Scientist: The target is a halobacterial output domain-containing protein from Natronomonas, possibly just one domain of it.

Target sequence: MVQLNDSNEDADELREAVTYDSDTGTYNSRSNWTDGETPSLSVAVTVAAATETPVEQLRPLAEVIDTDALDRIFDPSSGAASRYPSTSVSFRYEECHVTVYADGRTVVSRR

Starting minibinder: MKKKKKKKNKLYVYQDGDFYIIEISAESFEELIQMFLNFIDKVKENSPKDLIIEELRIDVTKKDGYYDAKISFKFADDIEIEFEEEEED

Predicted structure:
């Protein structure tokens, strides 16, 4: 069996890396905010996985939260979350409860 | 002098166990964050020691041109901030 160490499709890997945590009933992804993977992108991908909906069919995230501000909060070089590493931001999007953490996690509950 | 009208930049603070809860309303997400940071700056000015904030959670709702947030956090050490409790009765 060949591992996916040669994969170059980051969006598919992000979606395939979304996992379900049965203890909390949440869909989870991990991202590194330092490599151009933004909170906004992570939210969209994780919610798409949780709702089994293609990302392009979701409401624009900017309709429910200022995406530039969200991404700035977690910017590792200058964001507020770099000063407070336990920071998380939560909001509702696509009838899901979404939480973004400074440590790179995006957590989605479908309720 | 100045009348508080319909635009309420509200900041209300209370405790729930070890957590401090801040409720903020603002017209933009950036302004909401700025109001929180200004509050923390004032708390640091009144504290004789460095404050370390843990479990900072910002729960945000956007509605009708406003952002409402409930922000909860606690301090890493046993630090007691006295800023309520003036007219409990």
């Amino acid at each position: 069996m060949v591992q996916l160490n040669d994969s170059n499709e980051d969006a598919d890997e992000l979606r395939e890396a979304v996992t379900y945590d049965s203890d909390t009933g949440t869909y989870n992804s991990r991202s590194n905010w330092t490599d151009g993977e933004t909170p906004s992108l992570s939210v969209a991908v994780t919610v798409a996985a949780a709702t089994e909906t293609p990302v392009e069919q979701l409401r624009p995230l900017a309709e429910v939260i200022d995406t530039d501000a969200l991404d700035r909060i977690f910017d590792p070089s200058s964001g507020a979350a770099s000063r407070y590493p336990s920071t998380s931001v939560s909001f509702r999007y696509e009838e899901c409860h979404v939480t973004v953490y400074a440590d790179g996690r995006t957590v989605v509950s479908r309720r | 002098m100045k009348k508080k009208k319909k635009k309420k930049n509200k900041l209300y603070v209370y405790q729930d166990g070890d957590f401090y809860i801040i409720e903020i309303s603002a017209e933009s997400f950036e302004e909401l964050i700025q109001m929180f940071l200004n509050f923390i700056d004032k708390v640091k000015e009144n504290s004789p020691k460095d404050l370390i904030i843990e479990e900072l959670r910002i729960d945000v709702t956007k509605k009708d041109g406003y952002y409402d947030a409930k922000i909860s956090f606690k301090f890493a050490d046993d630090i007691e901030i006295e800023f309520e409790e003036e007219e409990e009765d």

The structures and outcomes we discuss are a model's predictions, plausible but never measured.

What is the expected affinity change for the binder mutant with E30→F, D59→Y and V60→I?

Colleague: A large decrease, and the model cannot place it reliably on the target. Binder E30, in the first helix, loses the charge that pairs with target R72. On the third strand, D59 only grazes target S90 and H97, while V60 bonds to S90 through its backbone. The lost salt bridge is a plausible cause, but the edits come together.

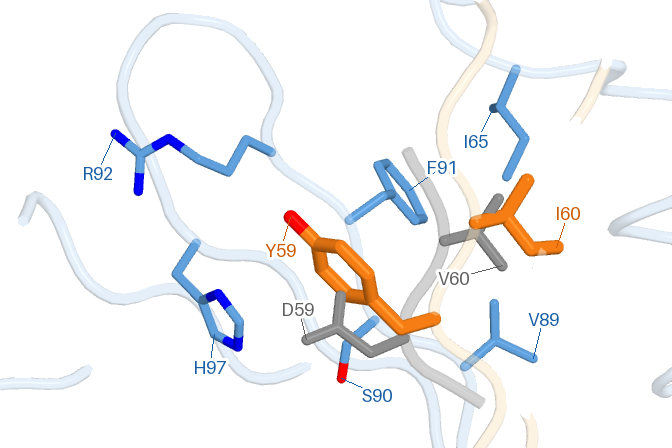
Binder edits V60→I and D59→Y near target I65, V89, S90 and H97, with old side chains gray, new ones orange and target residues blue. Only one of the repeated predictions is pictured each time, with dashes for its possible hydrogen bonds; the description keeps to bonds found in a majority of the models.

Scientist: Is the mutant with I33→V, L56→R and K62→Q predicted to outperform the parent sequence, our best so far?

Colleague: No, it underperforms badly, with no dependable bound structure. In the parent, helix residue I33 rests against target I73, and strand residue K62 against target V64. L56, on the same strand, nestles against target Y84 and T87, where arginine would probably bring charge into a nonpolar contact.

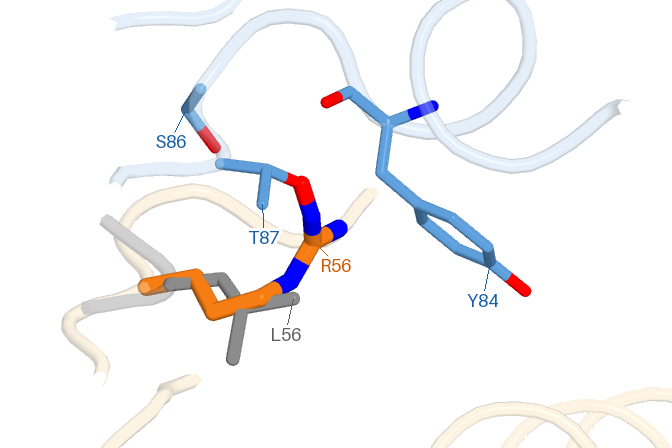
Binder L56→R beside target Y84, S86 and T87.

Scientist: Would the I40→V, D59→N mutant bind less or more avidly than the parent sequence?

Colleague: Much less avidly, in the prediction. Before and after, helix position 40 just brushes target Y84, and position 59 target S90 and H97. Elsewhere, binder F29 loses touch with target D66, and binder L56 loses a backbone bond to target S86. These modest changes hardly explain such a drop.

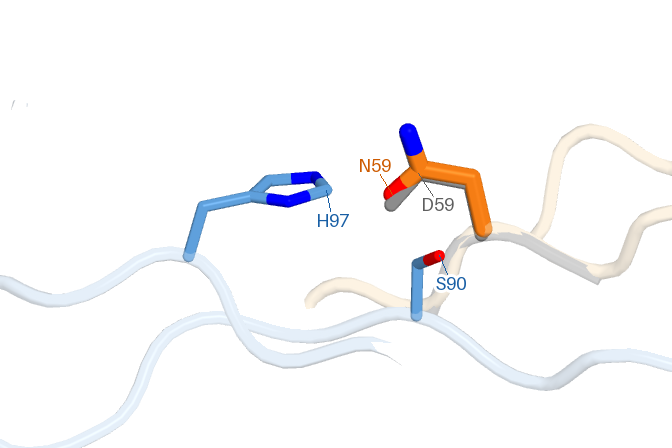
Binder D59→N beside target S90 and H97.

Scientist: Give me the expected binding outcome of I53→M with Y67→D.

Colleague: Likely severely impaired, and its placement is uncertain. The parent's loop residue I53 leans on target Y84, while Y67, on the fourth strand, hydrogen-bonds to the backbone of target D66. Aspartate cannot reach as far as tyrosine and may be repelled by D66, though methionine could share the blame.

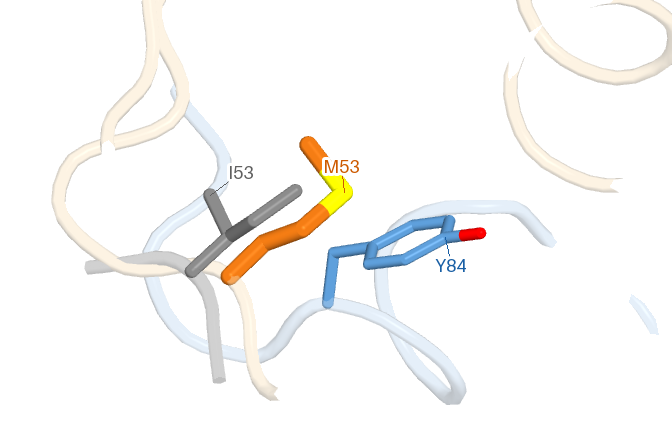
Binder I53→M beside target Y84.

Scientist: Do E55→L and L56→A compromise recognition of the target?

Colleague: Yes, predicted recognition suffers greatly, and no convincing complex emerges. Both sit on the binder strand that pairs with the target's, E55 bonding to target S86 and L56 to S86 and S88. Backbone bonds need no particular side chain, but alanine may be too small to cover target Y84 and T87.

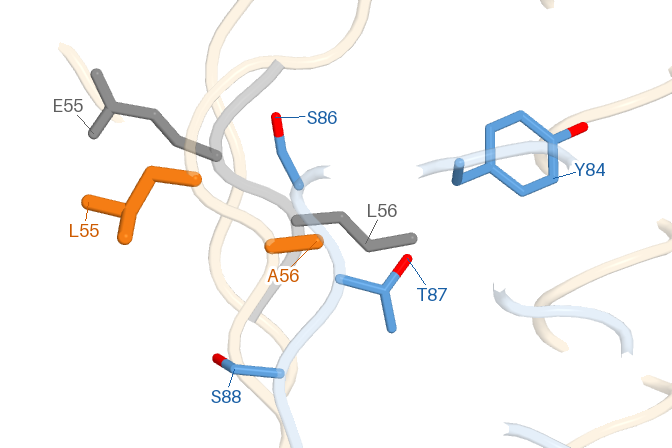
Binder L56→A and E55→L near target Y84, S86, T87 and S88.

Scientist: How is affinity expected to change with N9→D and L56→V?

Colleague: It increases, so this becomes the parent sequence. Loop position 9 has no lasting target contact either way. V56 keeps the packing against target Y84 and T87 and the backbone pairing with S88, though it gives up the bonds to S86. Valine is nonpolar and favors strands, which may help, but its effect is not isolated.

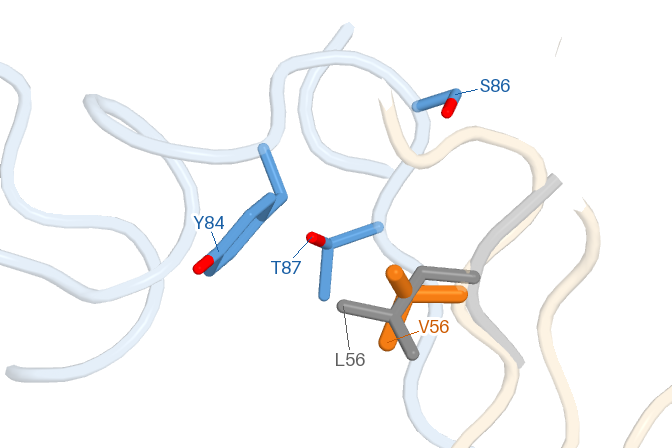
Binder L56→V beside target Y84, S86 and T87.

Scientist: Does the F29→M, L37→F mutant beat that parent at predicted binding?

Colleague: No, it falls short. Both edits are in the first helix. M29 retains target I65, D66 and A69 but misses L70 and I73. F37 fills in against target A80, R83 and Y84, where leucine hardly made contact. Binder F36 also gains target Y84, and binder E54 a bond to target S86. More contact evidently need not mean a better fit.

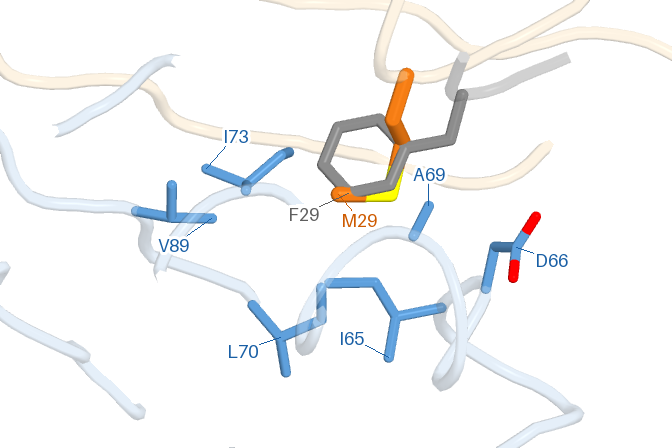
Binder F29→M near target I65, D66, A69, L70 and I73.

Scientist: With E30→Y and V56→Q, is binding modelled as less or more avid?

Colleague: Far less avid, without a trustworthy binding arrangement. Tyrosine cannot replace the salt bridge to target R72, and glutamine puts a polar amide where valine meets target Y84 and T87. Either could be responsible.

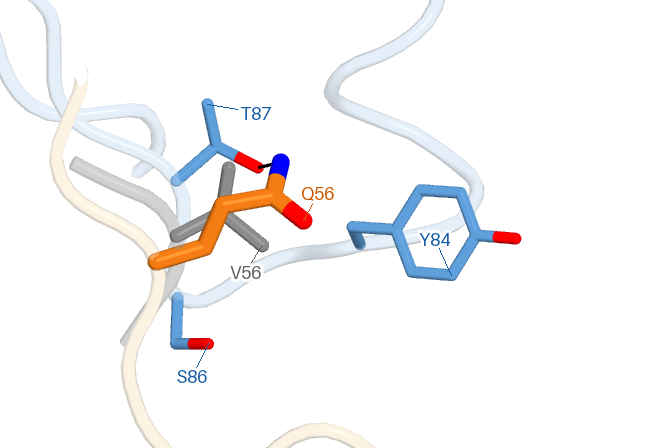
Binder V56→Q beside target Y84, S86 and T87.

Scientist: What binding outcome is expected from E54→Q and R57→F?

Colleague: Likely much worse than the parent sequence. These third-strand positions only skim the target, 54 at S86 and 57 at S88, and the replacements do the same. The contacts leave this loss unexplained.

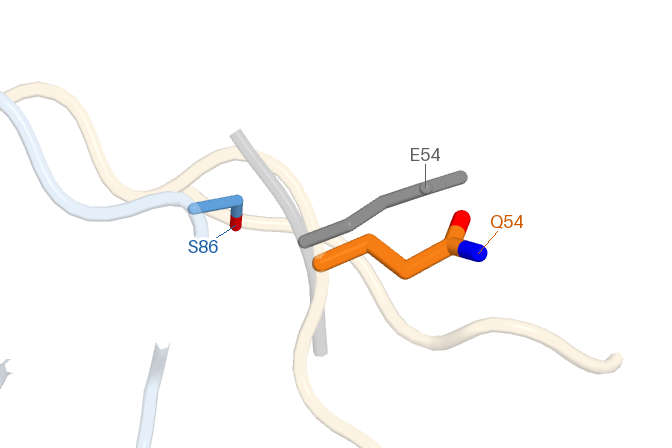
Binder E54→Q beside target S86.

Scientist: Is recognition compromised by L37→W, V56→T and V60→Y?

Colleague: Yes, heavily in the prediction, and the model settles on no clear complex. Tryptophan adds bulk at the fringe of target R83 and Y84, and tyrosine does so where the binder pairs with target S90. Threonine keeps valine's shape but brings a hydroxyl to target Y84 and T87. Crowding, polarity or both may be at work.

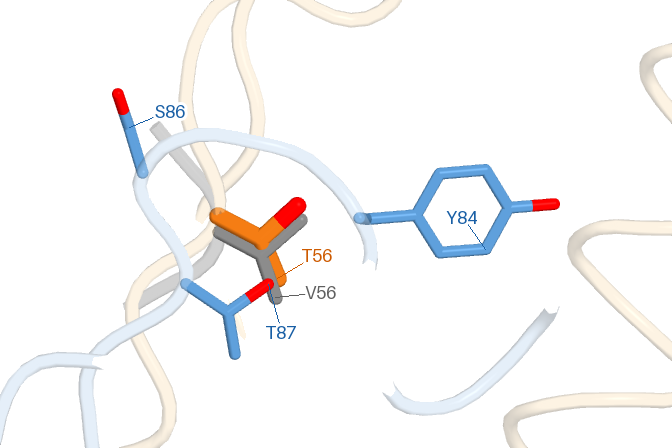
Binder V56→T beside target Y84, S86 and T87.

Scientist: What is the expected affinity change for D41→E with Y67→F?

Colleague: A large decrease. Helix residue D41 forms a salt bridge with target R83, which the longer glutamate fails to keep. Lacking the hydroxyl, F67 loses the bond to target D66's backbone and only grazes target V64 and I65. Binder K62 also shifts its hydrogen bond from target A62 to E63. I infer that these polar contacts need precise geometry.

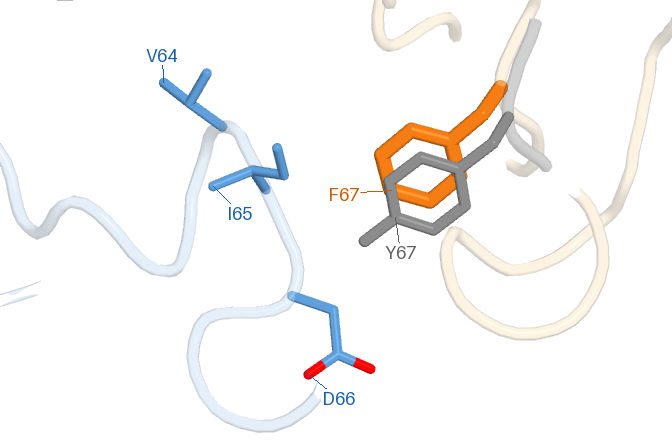
Binder Y67→F near target V64, I65 and D66.

Scientist: Is the F29→L, I40→M mutant expected to outperform the parent sequence?

Colleague: Yes, and it becomes the new parent. L29 keeps target I65, D66 and A69 while releasing L70 and I73. The longer, flexible M40 settles against target Y84, which isoleucine scarcely reached. Binder F36 joins it there, and binder V56 gains a bond to target S86. Better enclosure of Y84 may contribute, though neither edit is tested alone.

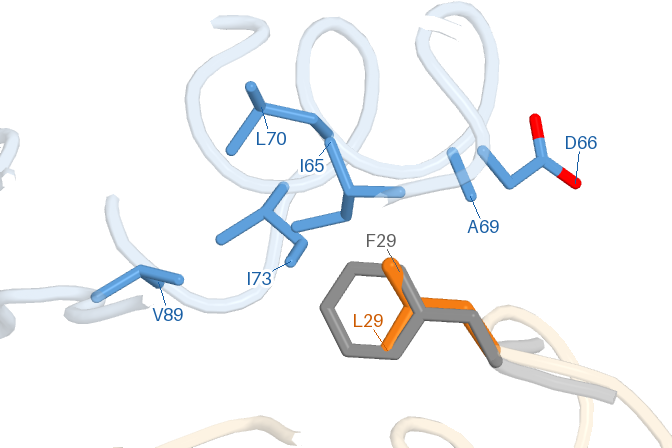
Binder F29→L near target I65, D66, A69, L70 and I73.

Scientist: Would L29→M, E30→P and V56→T make binding less or more avid?

Colleague: Less avid, the model suggests. M29 touches the same residues as leucine. P30 trades the salt bridge with target R72 for contact with A69. T56 adds hydrogen bonding along target S86 and S88 but stops packing against Y84 and T87. Binder M40 and D41 gain bonds to target Y84, while binder F36 leaves it. The new bonds apparently cannot repay the lost packing and charge pairing.

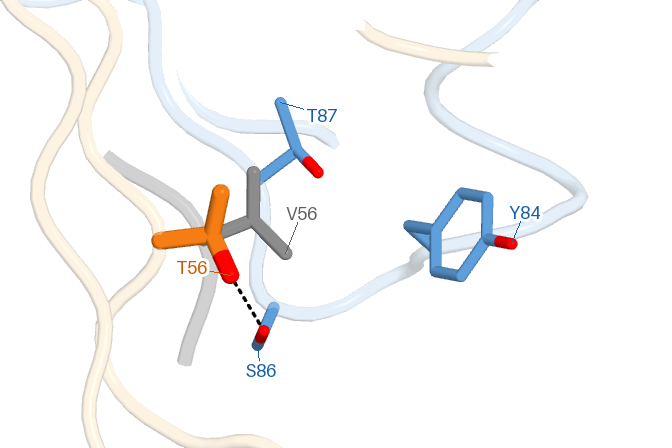
Binder V56→T beside target Y84, S86 and T87.

Scientist: Give me the expected binding outcome of K42→E with V60→I.

Colleague: Likely comparable, so the parent sequence stays. Helix position 42 makes no sustained target contact with either charge. I60 keeps the backbone pairing with target S90 and also reaches target I65 and V89, without evident benefit. That suggests V60→I was not the main problem in the first mutant.

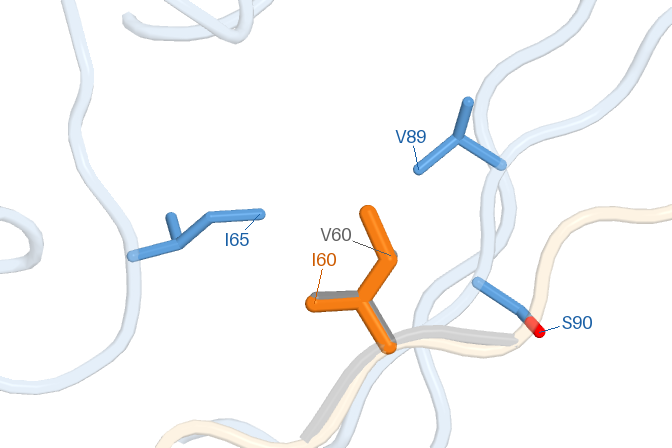
Binder V60→I near target I65, V89 and S90.

Scientist: Do K44→E, F73→V and F83→I compromise recognition?

Colleague: No, predicted recognition improves, and all three carry forward. Binder K44, in the first helix, puts a positive charge near target R83. Glutamate replaces that repulsion with a salt bridge and also hydrogen-bonds to target Y84. Binder positions 73, on the fourth strand, and 83, in a loop, stay clear of the target. The charge reversal is the likeliest explanation, although they could act through the fold.

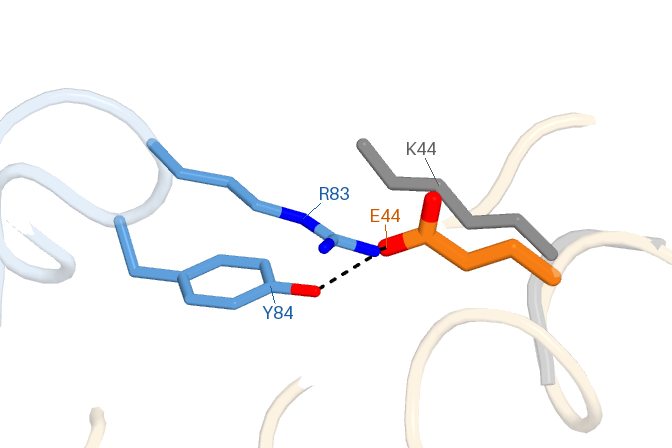
Binder K44→E beside target R83 and Y84.

Scientist: How is affinity expected to change with I53→V and V60→I?

Colleague: Not appreciably, and we keep the parent sequence. The smaller V53 still lies against target Y84. I60 again adds target I65 and V89, and binder Y67 now touches I65 too. Both edited positions seem to accept either branched side chain.

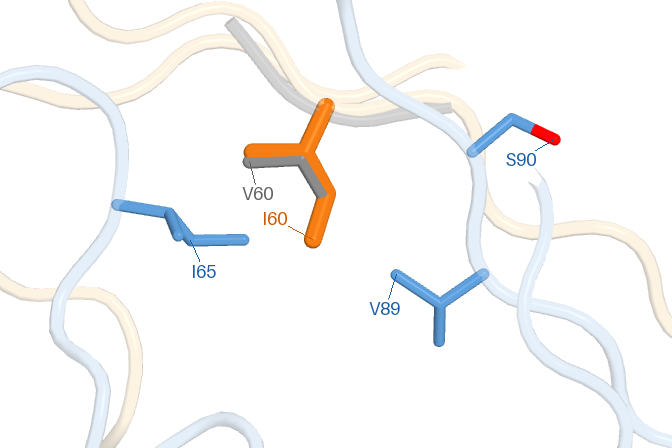
Binder V60→I near target I65, V89 and S90.

Scientist: Does the mutant with L29→F, E54→D and Y67→H outdo the parent at predicted binding?

Colleague: No, it underperforms. F29 regains target L70 and I73 but loses D66, and D54 preserves the backbone bond to target S86. The shorter H67 only brushes target I65 and D66, forfeiting tyrosine's hydrogen bond. That loss may matter, since every replacement of Y67 so far accompanies a decline.

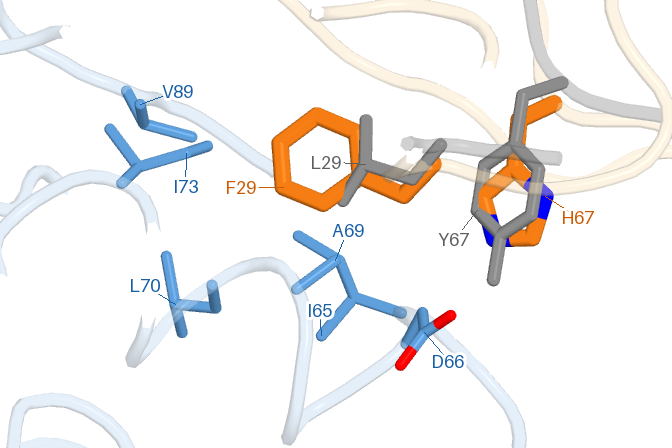
Binder L29→F and Y67→H near target I65, D66, A69, L70 and I73.

Scientist: Would the L29→S, E44→L, I53→Y mutant bind less or more avidly?

Colleague: Far less avidly by prediction, with no reliable docking. Serine offers little to cover target I65 and A69, leucine cannot form the salt bridge with target R83, and tyrosine may crowd target Y84. Their shares cannot be separated.

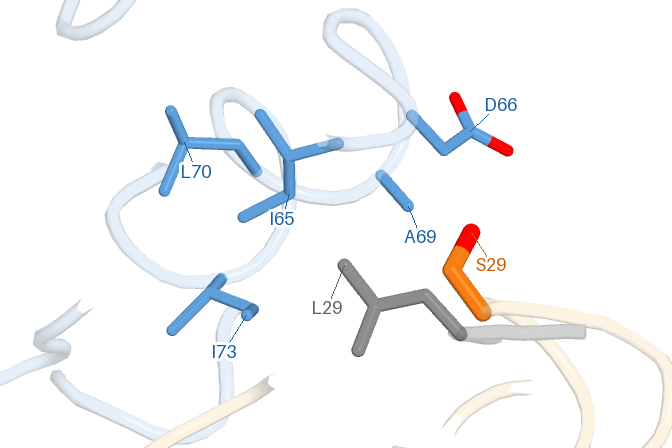
Binder L29→S, overlaid on the parent's pose, near target I65, D66, A69, L70 and I73.

Scientist: Which design is best overall?

Colleague: The one carrying N9→D, F29→L, I40→M, K44→E, L56→V, F73→V and F83→I. It is predicted to bind far better than the start, with a confidently modelled interface.

Final sequence: MKKKKKKKDKLYVYQDGDFYIIEISAESLEELIQMFLNFMDKVEENSPKDLIIEEVRIDVTKKDGYYDAKISVKFADDIEIEIEEEEED

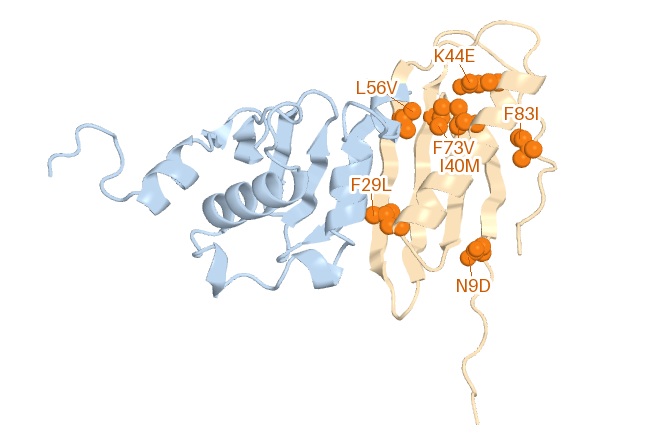
The whole final complex, with the target pale blue, the binder pale orange and side chains that differ from the start as orange spheres.

Scientist: What does this target want from a binder?

Colleague: The predictions favor a strand, binder positions 54 to 60, whose backbone bonds along target S86, S88 and S90, with I58 against target V89. They favor nonpolar side chains around target Y84: binder F36, M40, isoleucine or valine at 53, and valine at 56. Binder L29 and I33 cover the patch around target I65, A69 and I73.

Around that core, they favor acids facing the target's arginines, with binder E30 at R72 and binder D41 and E44 at R83, plus binder Y67 reaching target D66's backbone.

Most evidence comes from combined edits, but it argues against a positive charge near target R83, polar or tiny residues at binder 29 and 56, bulky aromatics at 37, 53 and 60, and replacing E30, D41 or Y67. Extra contact alone does not ensure better predicted binding.